The target is an LTD domain-containing protein from Halobacteriales, possibly a single domain of it: MTVARLDAEDEVVVLRNAGGRPLDLDGYAVDFDDGQQYTFSRYVLNPGETVTLYTGRGDDAGAERYAGFFYPVINDAGDTVLVEDPSGRIVVAHQASAGTTTADG

The starting binder is a 120-residue nanobody: QVKLQQSGGGLVQPGGSLRLSCAASESIASANAAGWYRQAPGNQRELVATIFRKGRLYYADSVKGRFTISRDNAKNTVYLQMNNLEPGDTAVYYCNLAINYRREPQEVYWGQGTQVTVSS

Structure prediction before any mutation:
């Protein structure tokens, strides 16, 4: 799993399954610097596919998910995004720079 | 259940100042974020300012340089200092508190609202 996009202006995180096997996101969690966390429900991400996580409010649809926060979560000055697997193991650690819209881990 | 009791507000002339308070019934030290929102008649509720647990601050562009959010964990209170008020700041102001436990949905609590009116 990799971070395909981390964007503080749009408040979005895009995750890609960079592995060779389907990945069920159930129990995977995204952690932000100030302790906010979003935990995925069941969603199978096939190799090469992406899921889009908006930090704000909206209705989930297709490969889009909404964390439901009432405020901007991603720090404009830079943020470290962690992804935990269902057991709590850190499987992604990604640092964004201010003004950067795309990163590949 | 966390309860939020708001105070402050009222009627002021343009250029005036007000300080809003939001007292929580329980400790706010564990809250990931606390914030102020406002709603003018006919509009949706909009974010004004947020203070995060680690001290990061956010302000809406319309209030930058005029409003200051702060908190006092010993008093379980969040403040909004509003300076150089303009008629466009007229709204009901709501505080909120957001608590995020590991692997749990976020809990969000709202205050009852405080009217701020800026009029000559």
């Amino acid at each position: 799993m990799t971070v395909a996009r981390l964007d503080a202006e749009d408040e979005v995180v895009v995750l890609r399954n960079a592995g060779g096997r389907p990945l069920d996101l159930d129990g995977y969690a995204v952690d932000f610097d100030d302790g906010q966390q979003y935990t995925f429900s069941r969603y199978v991400l096939n190799p090469g596919e992406t899921v889009t996580l908006y930090t704000g409010r909206g209705d989930d649809a297709g490969a889009e998910r909404y964390a439901g926060f009432f405020y901007p979560v991603i720090n404009d000055a830079g943020d470290t995004v962690l992804v935990e697997d269902p057991s709590g193991r850190i499987v992604v650690a990604h640092q964004a720079s201010a003004g950067t819209t795309t990163a590949d881990g | 259940q966390v309860k939020l009791q708001q105070s402050g507000g009222g009627l002021v002339q343009p250029g005036g100042s007000l300080r809003l308070s939001c007292a929580a019934s329980e400790s706010i030290a564990s809250a990931n974020a606390a914030g102020w929102y406002r709603q003018a008649p006919g509009n949706q509720r909009e974010l004004v300012a947020t203070i995060f647990r680690k001290g990061r601050l956010y302000y809406a562009d319309s209030v930058k340089g005029r409003f200051t959010i702060s908190r006092d964990n010993a008093k379980n209170t969040v403040y909004l200092q509003m300076n150089n008020l303009e008629p466009g700041d007229t709204a009901v102001y709501y505080c909120n508190l957001a608590i995020n436990y590991r692997r749990e949905p976020q809990e969000v609590y709202w205050g009852q609202g405080t009217q701020v009116t800026v009029s000559s």

Numbering runs sequentially along each chain. The nanobody's CDR2 loop meets the acidic target residues Asp33 and Asp34, while CDR3 reaches target Gln37 and Glu84. Loops and framework together cover an aromatic stretch of the target, Phe69, Phe70 and Tyr71, and the adjoining Pro72. All structures are predicted, and the binding outcomes are computed from them rather than measured. Each round mutates the incumbent, the best design so far.

Q: What does Ala29Asp, in CDR1, do?

A: Predicted affinity is about the same, and the starting design stays. Neither side chain makes lasting contact with the target, so the added charge has no evident partner. Elsewhere, binder Gln106 trades its hydrogen bond to target Tyr71 for one to the backbone of target Gly68.

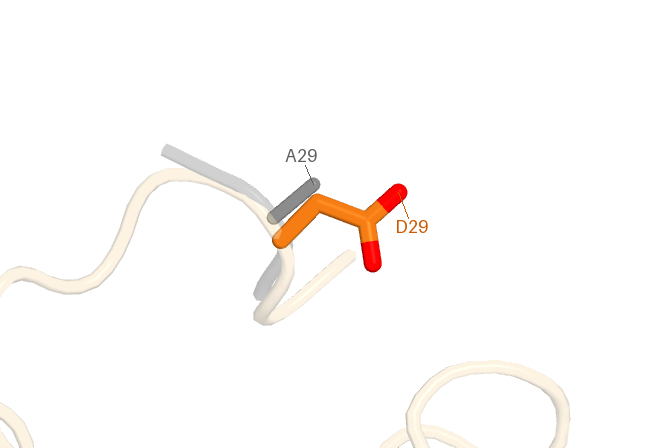
Ala29Asp, with the old side chain gray and the new one orange; target residues, otherwise blue, are too distant to be drawn. Each close-up shows one of several predicted models, with close polar atoms joined by dashes; the description keeps to bonds found in a majority of the models.

Q: How does Tyr101Lys/Arg102Phe, in CDR3, fare?

A: Predicted affinity is far lower, and the pair is dropped. Binder Tyr101 only grazes target Gln37, but Arg102 forms a salt bridge with target Glu84 that phenylalanine cannot make. That loss is a plausible cause, though the variant cannot be placed reliably on the target.

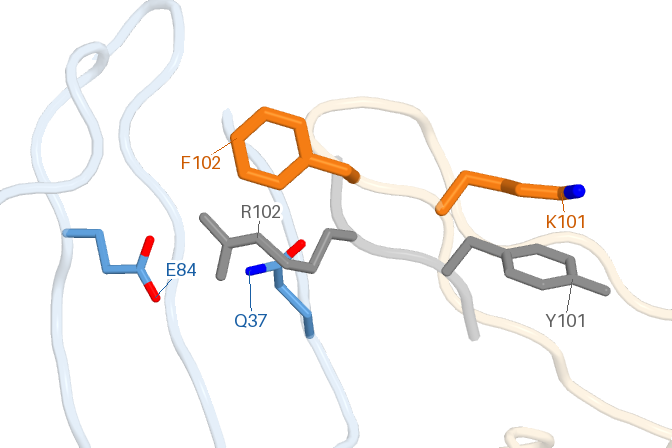
Arg102Phe and Tyr101Lys, with target Gln37 and Glu84.

Q: What about Arg56Gln/Asn96Ser, in CDR2 and CDR3?

A: This pair is also set aside, with much lower predicted affinity. In the incumbent, Arg56 pairs with target Asp34, hydrogen-bonds to the backbone of target Val73 and rests against target Asn75, while binder Asn96 just brushes target Phe70. The new arrangement is uncertain, but glutamine lacks arginine's charge and reach, which may explain the fall.

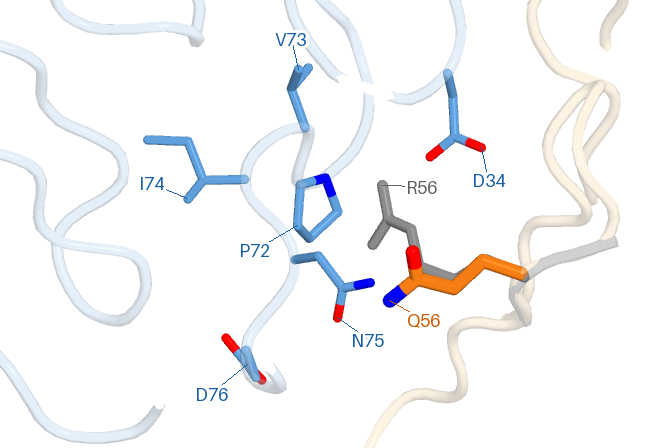
Arg56Gln laid onto the earlier pose, with target Asp34 and Pro72 through Asp76.

Q: What follows from Ala34Val/Tyr58His/Ala98Asn/Gln106Pro, across all three loops?

A: Predicted affinity falls steeply, and the incumbent stands. Beforehand, binder Tyr58 lies against target Pro72, Ala98 against target Tyr71, and Gln106 engages target Phe69 and Tyr71; binder Ala34 has no stable contact. Proline removes a hydrogen-bonding side chain and constrains the loop, but with no dependable model of the complex, no single mutation can be blamed.

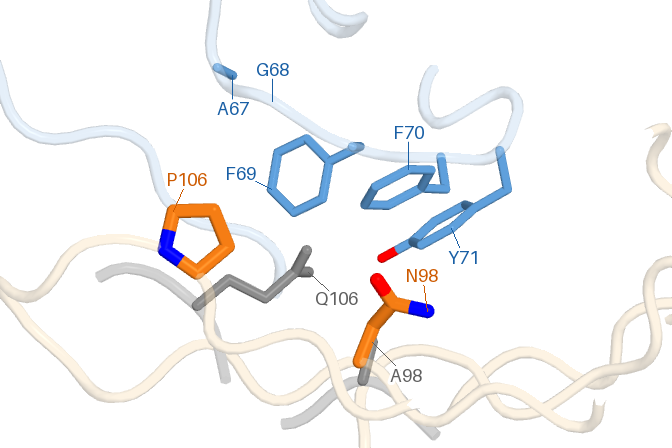
Gln106Pro and Ala98Asn, with target Ala67 through Tyr71.

Q: And Tyr58Asp/Val108Leu, in CDR2 and CDR3?

A: Predicted affinity is again far lower, so neither is kept. The original side chains sit against target Pro72 and Phe70 respectively, and the variant's placement is unresolved. Aspartate is probably a poor substitute for a ring beside proline, although the larger leucine could also contribute.

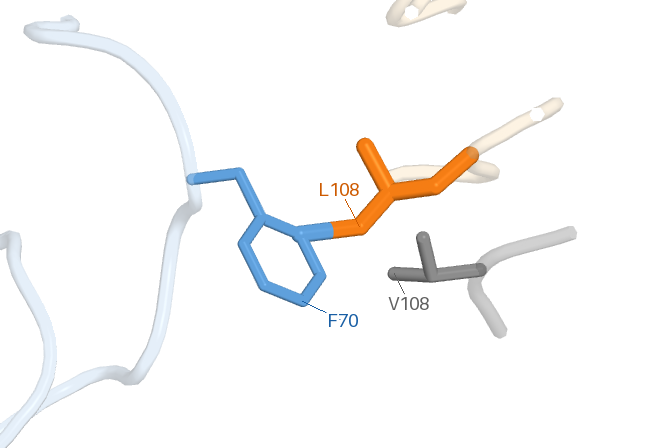
Val108Leu, with target Phe70.

Q: What is the effect of Arg53His, in CDR2?

A: It leaves predicted affinity essentially unchanged and is not adopted. The arginine only skims target Asp34 and Gly35, and histidine makes no persistent contact, so there seems little to lose here in this design.

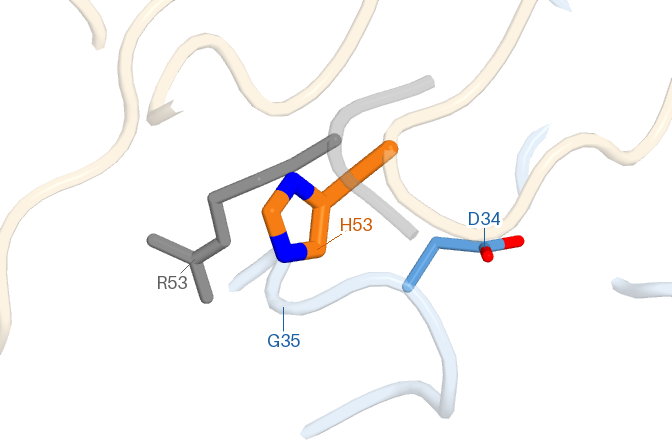
Arg53His, with target Asp34 and Gly35.

Q: How does Arg56Trp/Gln106Phe, in CDR2 and CDR3, compare?

A: Its predicted affinity is far below that of the incumbent, which remains. Tryptophan cannot reproduce the salt bridge to target Asp34, nor phenylalanine the hydrogen bond to target Tyr71. No trustworthy binding geometry emerges, so a mismatch between these rings and their polar partners is only an inference.

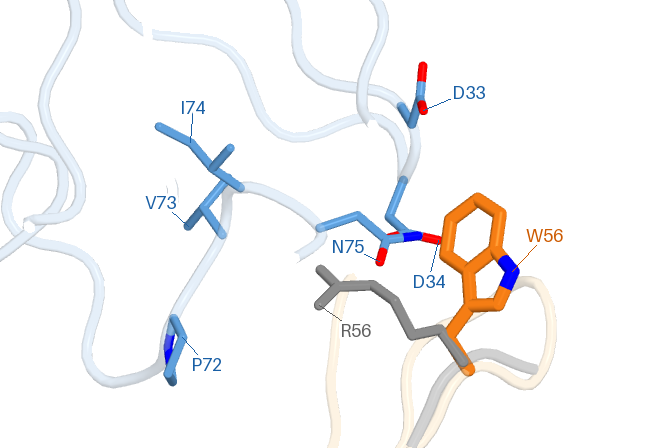
Arg56Trp laid onto the earlier pose, with target Asp33, Asp34 and Pro72 through Asn75.

Q: What happens with Phe52Val/Arg53Gly/Arg102Leu/Arg103Lys, in the same two loops?

A: Predicted affinity is much lower, and the set is discarded. In the incumbent, Phe52 covers target Asp34 and Tyr71, and both CDR3 arginines pair with target Glu84. Binder Arg103 also hydrogen-bonds to the backbones of target Gly27 and Asp85. Lysine keeps the charge but may not span that network; the variant's own contacts are uncertain.

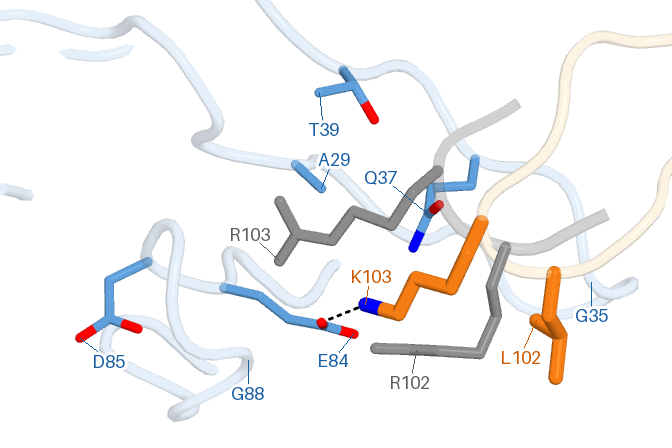
Arg103Lys and Arg102Leu, with target residues including Gln37, Glu84 and Asp85.

Q: What does Asn100Gln, in CDR3, do?

A: Predicted affinity is higher, and this becomes the incumbent. Like asparagine, glutamine lies against target Gln36 and Gln37 and hydrogen-bonds to the latter's backbone. Binder Lys54 gains a backbone hydrogen bond to target Asp34, while binder Tyr37, Thr50 and Trp110 lose packing against the aromatic stretch. The extra methylene may let the loops settle differently, but the contacts do not clearly explain the gain.

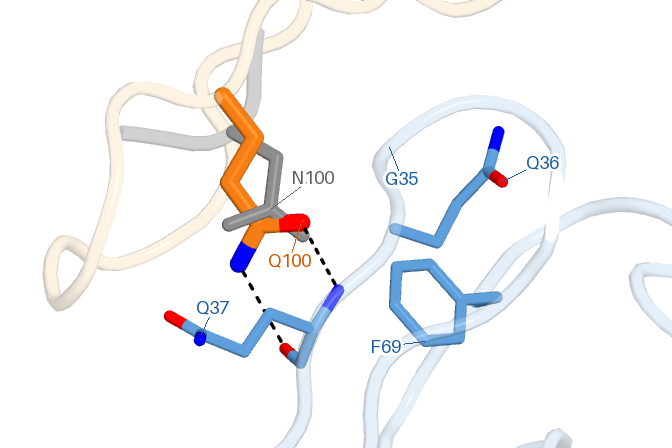
Asn100Gln, with target Gly35, Gln36, Gln37 and Phe69.

Q: How does Phe52Leu/Gln106Glu, in CDR2 and CDR3, fare?

A: It raises predicted affinity, and both mutations carry forward. Leucine still fits against target Asp34 and Tyr71. Glutamate keeps the contact with target Phe69 and the hydrogen bond to target Tyr71, and now also presses against that tyrosine. Among other shifts, binder Thr50 regains target Tyr71 as binder Ala98 loses it, and binder Asn32 exchanges its hydrogen bonds for packing against target Gln36. A carboxylate suits a tyrosine hydroxyl, but either mutation could be responsible.

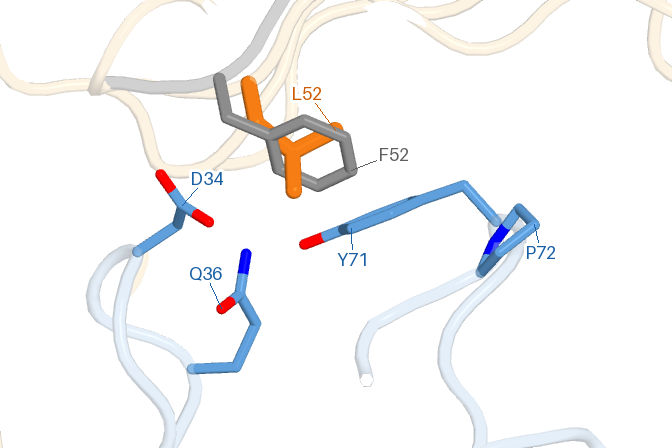
Phe52Leu, with target Asp34, Gln36, Tyr71 and Pro72.

Q: What about Ala33Val/Arg53Tyr/Arg56Asn/Arg102Gln, across the three loops?

A: Predicted affinity drops sharply, so the incumbent holds. The nanobody shifts, though Val33 still meets target Tyr71 and Asn56 hydrogen-bonds to target Asn75. The salt bridges from binder positions 56 and 102 disappear, as does a hydrogen bond that Arg53 by now makes to the backbone of target Asp34. Removing so much positive charge from an acidic site is the likely cost.

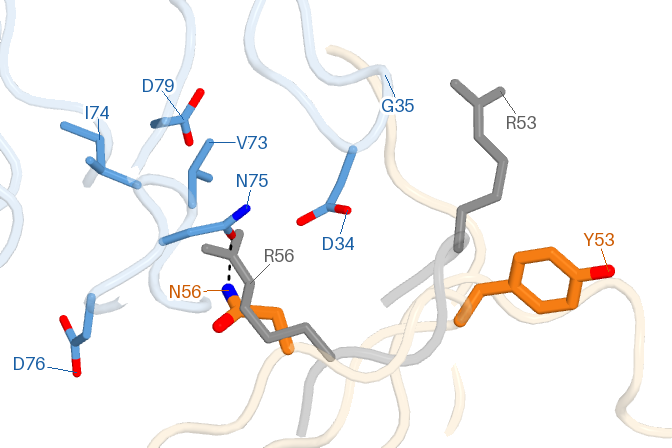
Arg56Asn and Arg53Tyr, with target residues including Asp34, Val73 and Asn75.

Q: What comes of Ala34Arg/Tyr101Arg, in CDR1 and CDR3?

A: There is no appreciable change in predicted affinity, and the incumbent is retained. Neither position steadily engages the target before or after, though binder Thr50 loses contact with target Tyr71. Extra positive charge appears to offer little without a partner.

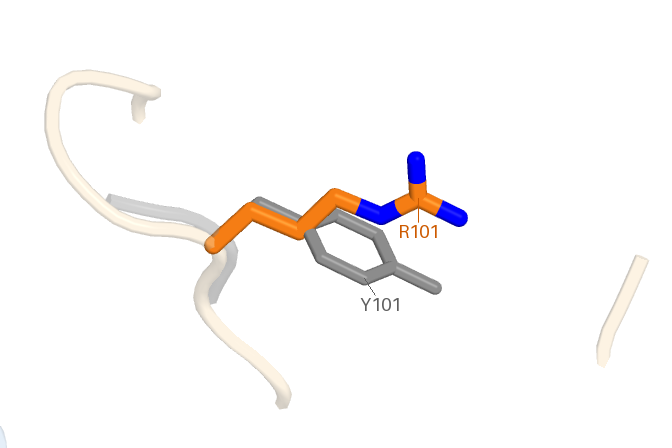
Tyr101Arg, with no target residue near enough to draw.

Q: And Ile28Val/Leu57Thr/Glu104His/Val108Asn, across the three loops?

A: Predicted affinity is higher, and all four pass into the new incumbent. Binder positions 28, 57 and 104 have no sustained target contact in either form, and Asn108 rests against target Phe70 as valine does. The contacts leave this gain unexplained. Removing a negative charge might help against an acidic site, but no variant isolates that change.

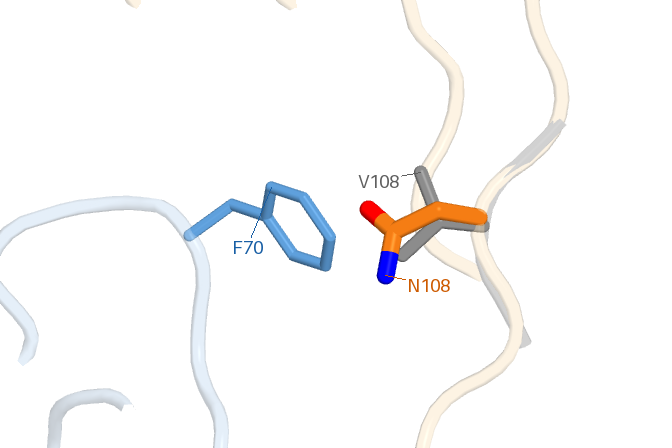
Val108Asn, with target Phe70.

Q: What is the effect of Leu52Ile/Arg53Pro/Arg56Tyr/Ala98Val, mostly in CDR2?

A: Far lower predicted affinity rules it out. The nanobody is modelled on a different patch, with Ile52 against target Val44 and Tyr56 meeting target Pro22, Val44 and Asn46. In the incumbent, all three of these CDR2 positions engage target Asp34, so replacing them together probably dismantles that anchor.

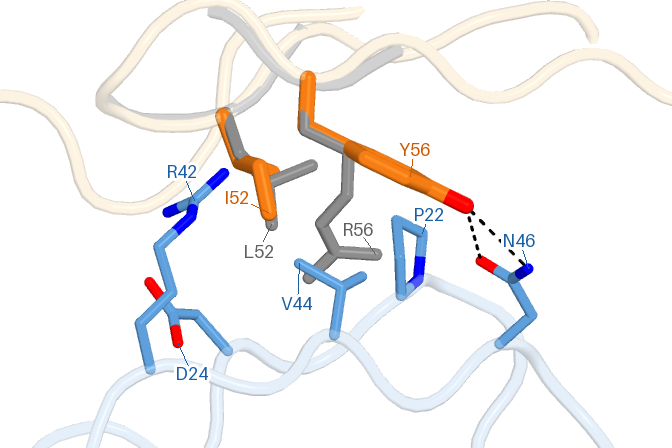
Arg56Tyr and Leu52Ile, with the old binder laid onto the new pose near target Pro22, Val44 and Asn46.

Q: How does Asn32Trp/Arg102Ala, in CDR1 and CDR3, compare?

A: Predicted affinity is much lower, and nothing carries forward. Binder Asn32 nestles against target Gly35 and Gln36, where tryptophan may be too bulky, and alanine cannot pair with target Glu84. The modelled complex is too uncertain to confirm either explanation.

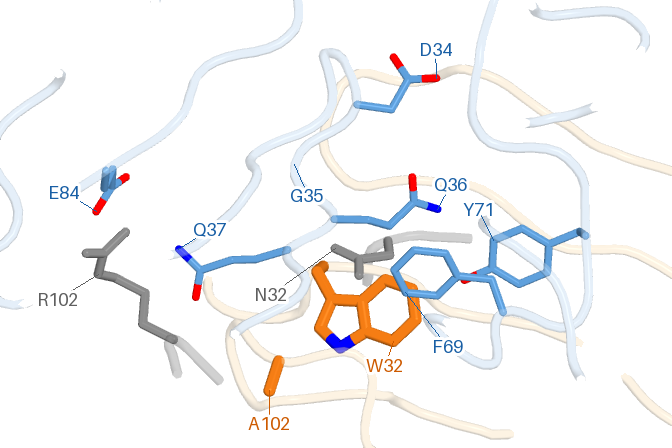
Asn32Trp and Arg102Ala, with target residues including Gly35, Gln36 and Glu84.

Q: What happens with Arg53Thr/Tyr58Glu/Arg102Glu/Arg103Gly, in CDR2 and CDR3?

A: Predicted affinity is lower, and the incumbent stays. Binder Thr53 and Glu58 preserve the contacts with target Asp34 and Pro72. However, Glu102 puts a like charge beside target Glu84, and Gly103 keeps only the backbone hydrogen bond to target Gln37. These CDR3 changes probably hurt. Yet the fall is smaller than in other rounds replacing Arg102, so its salt bridge is unlikely to explain those alone.

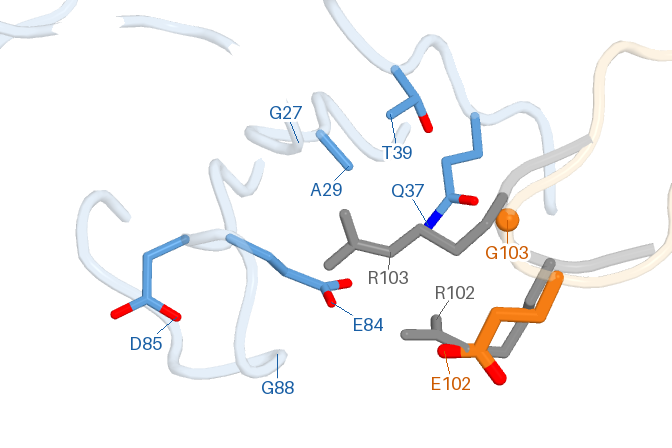
Arg103Gly and Arg102Glu, with target residues including Gly27, Gln37, Glu84 and Asp85.

Q: What does Asn32Lys/Arg102Ser, in CDR1 and CDR3, do?

A: It lowers predicted affinity greatly and is dropped. Lysine hydrogen-bonds to the backbone of target Gly35, but serine gives up target Glu84 and merely grazes target Gln37. Binder Arg53 and Lys54 also lose hydrogen bonds to target Asp34, suggesting that both acidic parts of the site are disturbed.

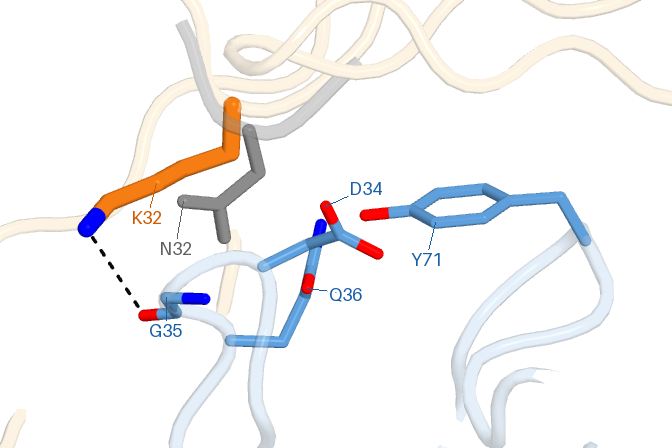
Asn32Lys, with target Asp34, Gly35, Gln36 and Tyr71.

Q: How does Ala33Gly/Leu52Phe/Arg53Tyr/Arg56Lys, in CDR1 and CDR2, fare?

A: Predicted affinity is far lower, leaving the incumbent in place. All four positions lose their hold on the target around Asp34 and Tyr71. Phenylalanine at binder position 52 makes contact in earlier designs, so it is unlikely to be the whole cause. Lys56 forms no salt bridge here, hinting that arginine's shape matters along with its charge.

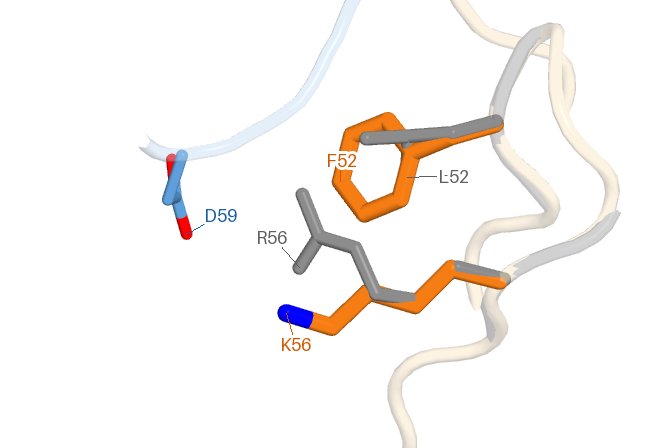
Arg56Lys and Leu52Phe, with the old binder laid onto the new pose near target Asp59.

The best design overall carries Ile28Val/Phe52Leu/Leu57Thr/Asn100Gln/Glu104His/Gln106Glu/Val108Asn. Its predicted affinity is far higher than the starting design's, and its interface is modelled with confidence. Its sequence is: QVKLQQSGGGLVQPGGSLRLSCAASESVASANAAGWYRQAPGNQRELVATILRKGRTYYADSVKGRFTISRDNAKNTVYLQMNNLEPGDTAVYYCNLAIQYRRHPEENYWGQGTQVTVSS

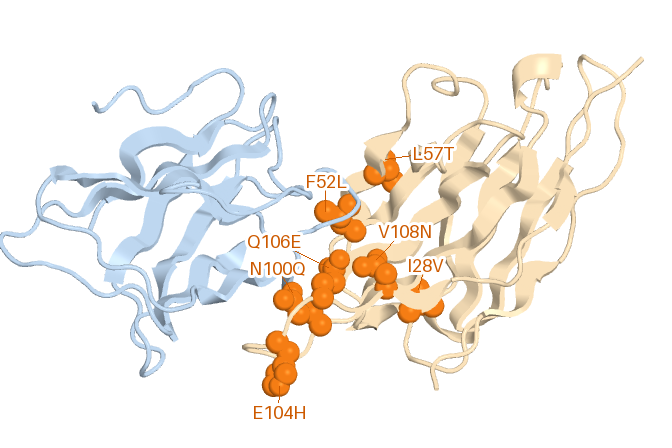
The final complex, with the target pale blue, the binder pale orange and side chains that differ from the start as orange spheres.

Against this target, the predictions favor arginines placed directly at the acidic residues: binder Arg56 at target Asp34, and binder Arg102 and Arg103 at target Glu84. Every round replacing one of them has lower predicted affinity, although none is mutated alone. Binder Arg53 and Lys54 add hydrogen bonds around target Asp33 and Asp34. At binder position 100, facing target Gln37, glutamine is preferred to asparagine, the only gain traced to a single mutation.

Over the aromatic stretch, the favored design sets compact side chains (Ala33, Leu47, Thr50 and Leu52) and a hydrogen-bond acceptor (Glu106) against target Tyr71. Binder Tyr37, Asn108 and Trp110 meet target Phe70, and the ring of binder Tyr58 covers target Pro72. The predictions argue against swapping the anchoring arginines for neutral residues or even lysine, placing an acid beside target Glu84, or changing several of the contacts around target Asp34 at once. They show no benefit from adding charge where it has no partner.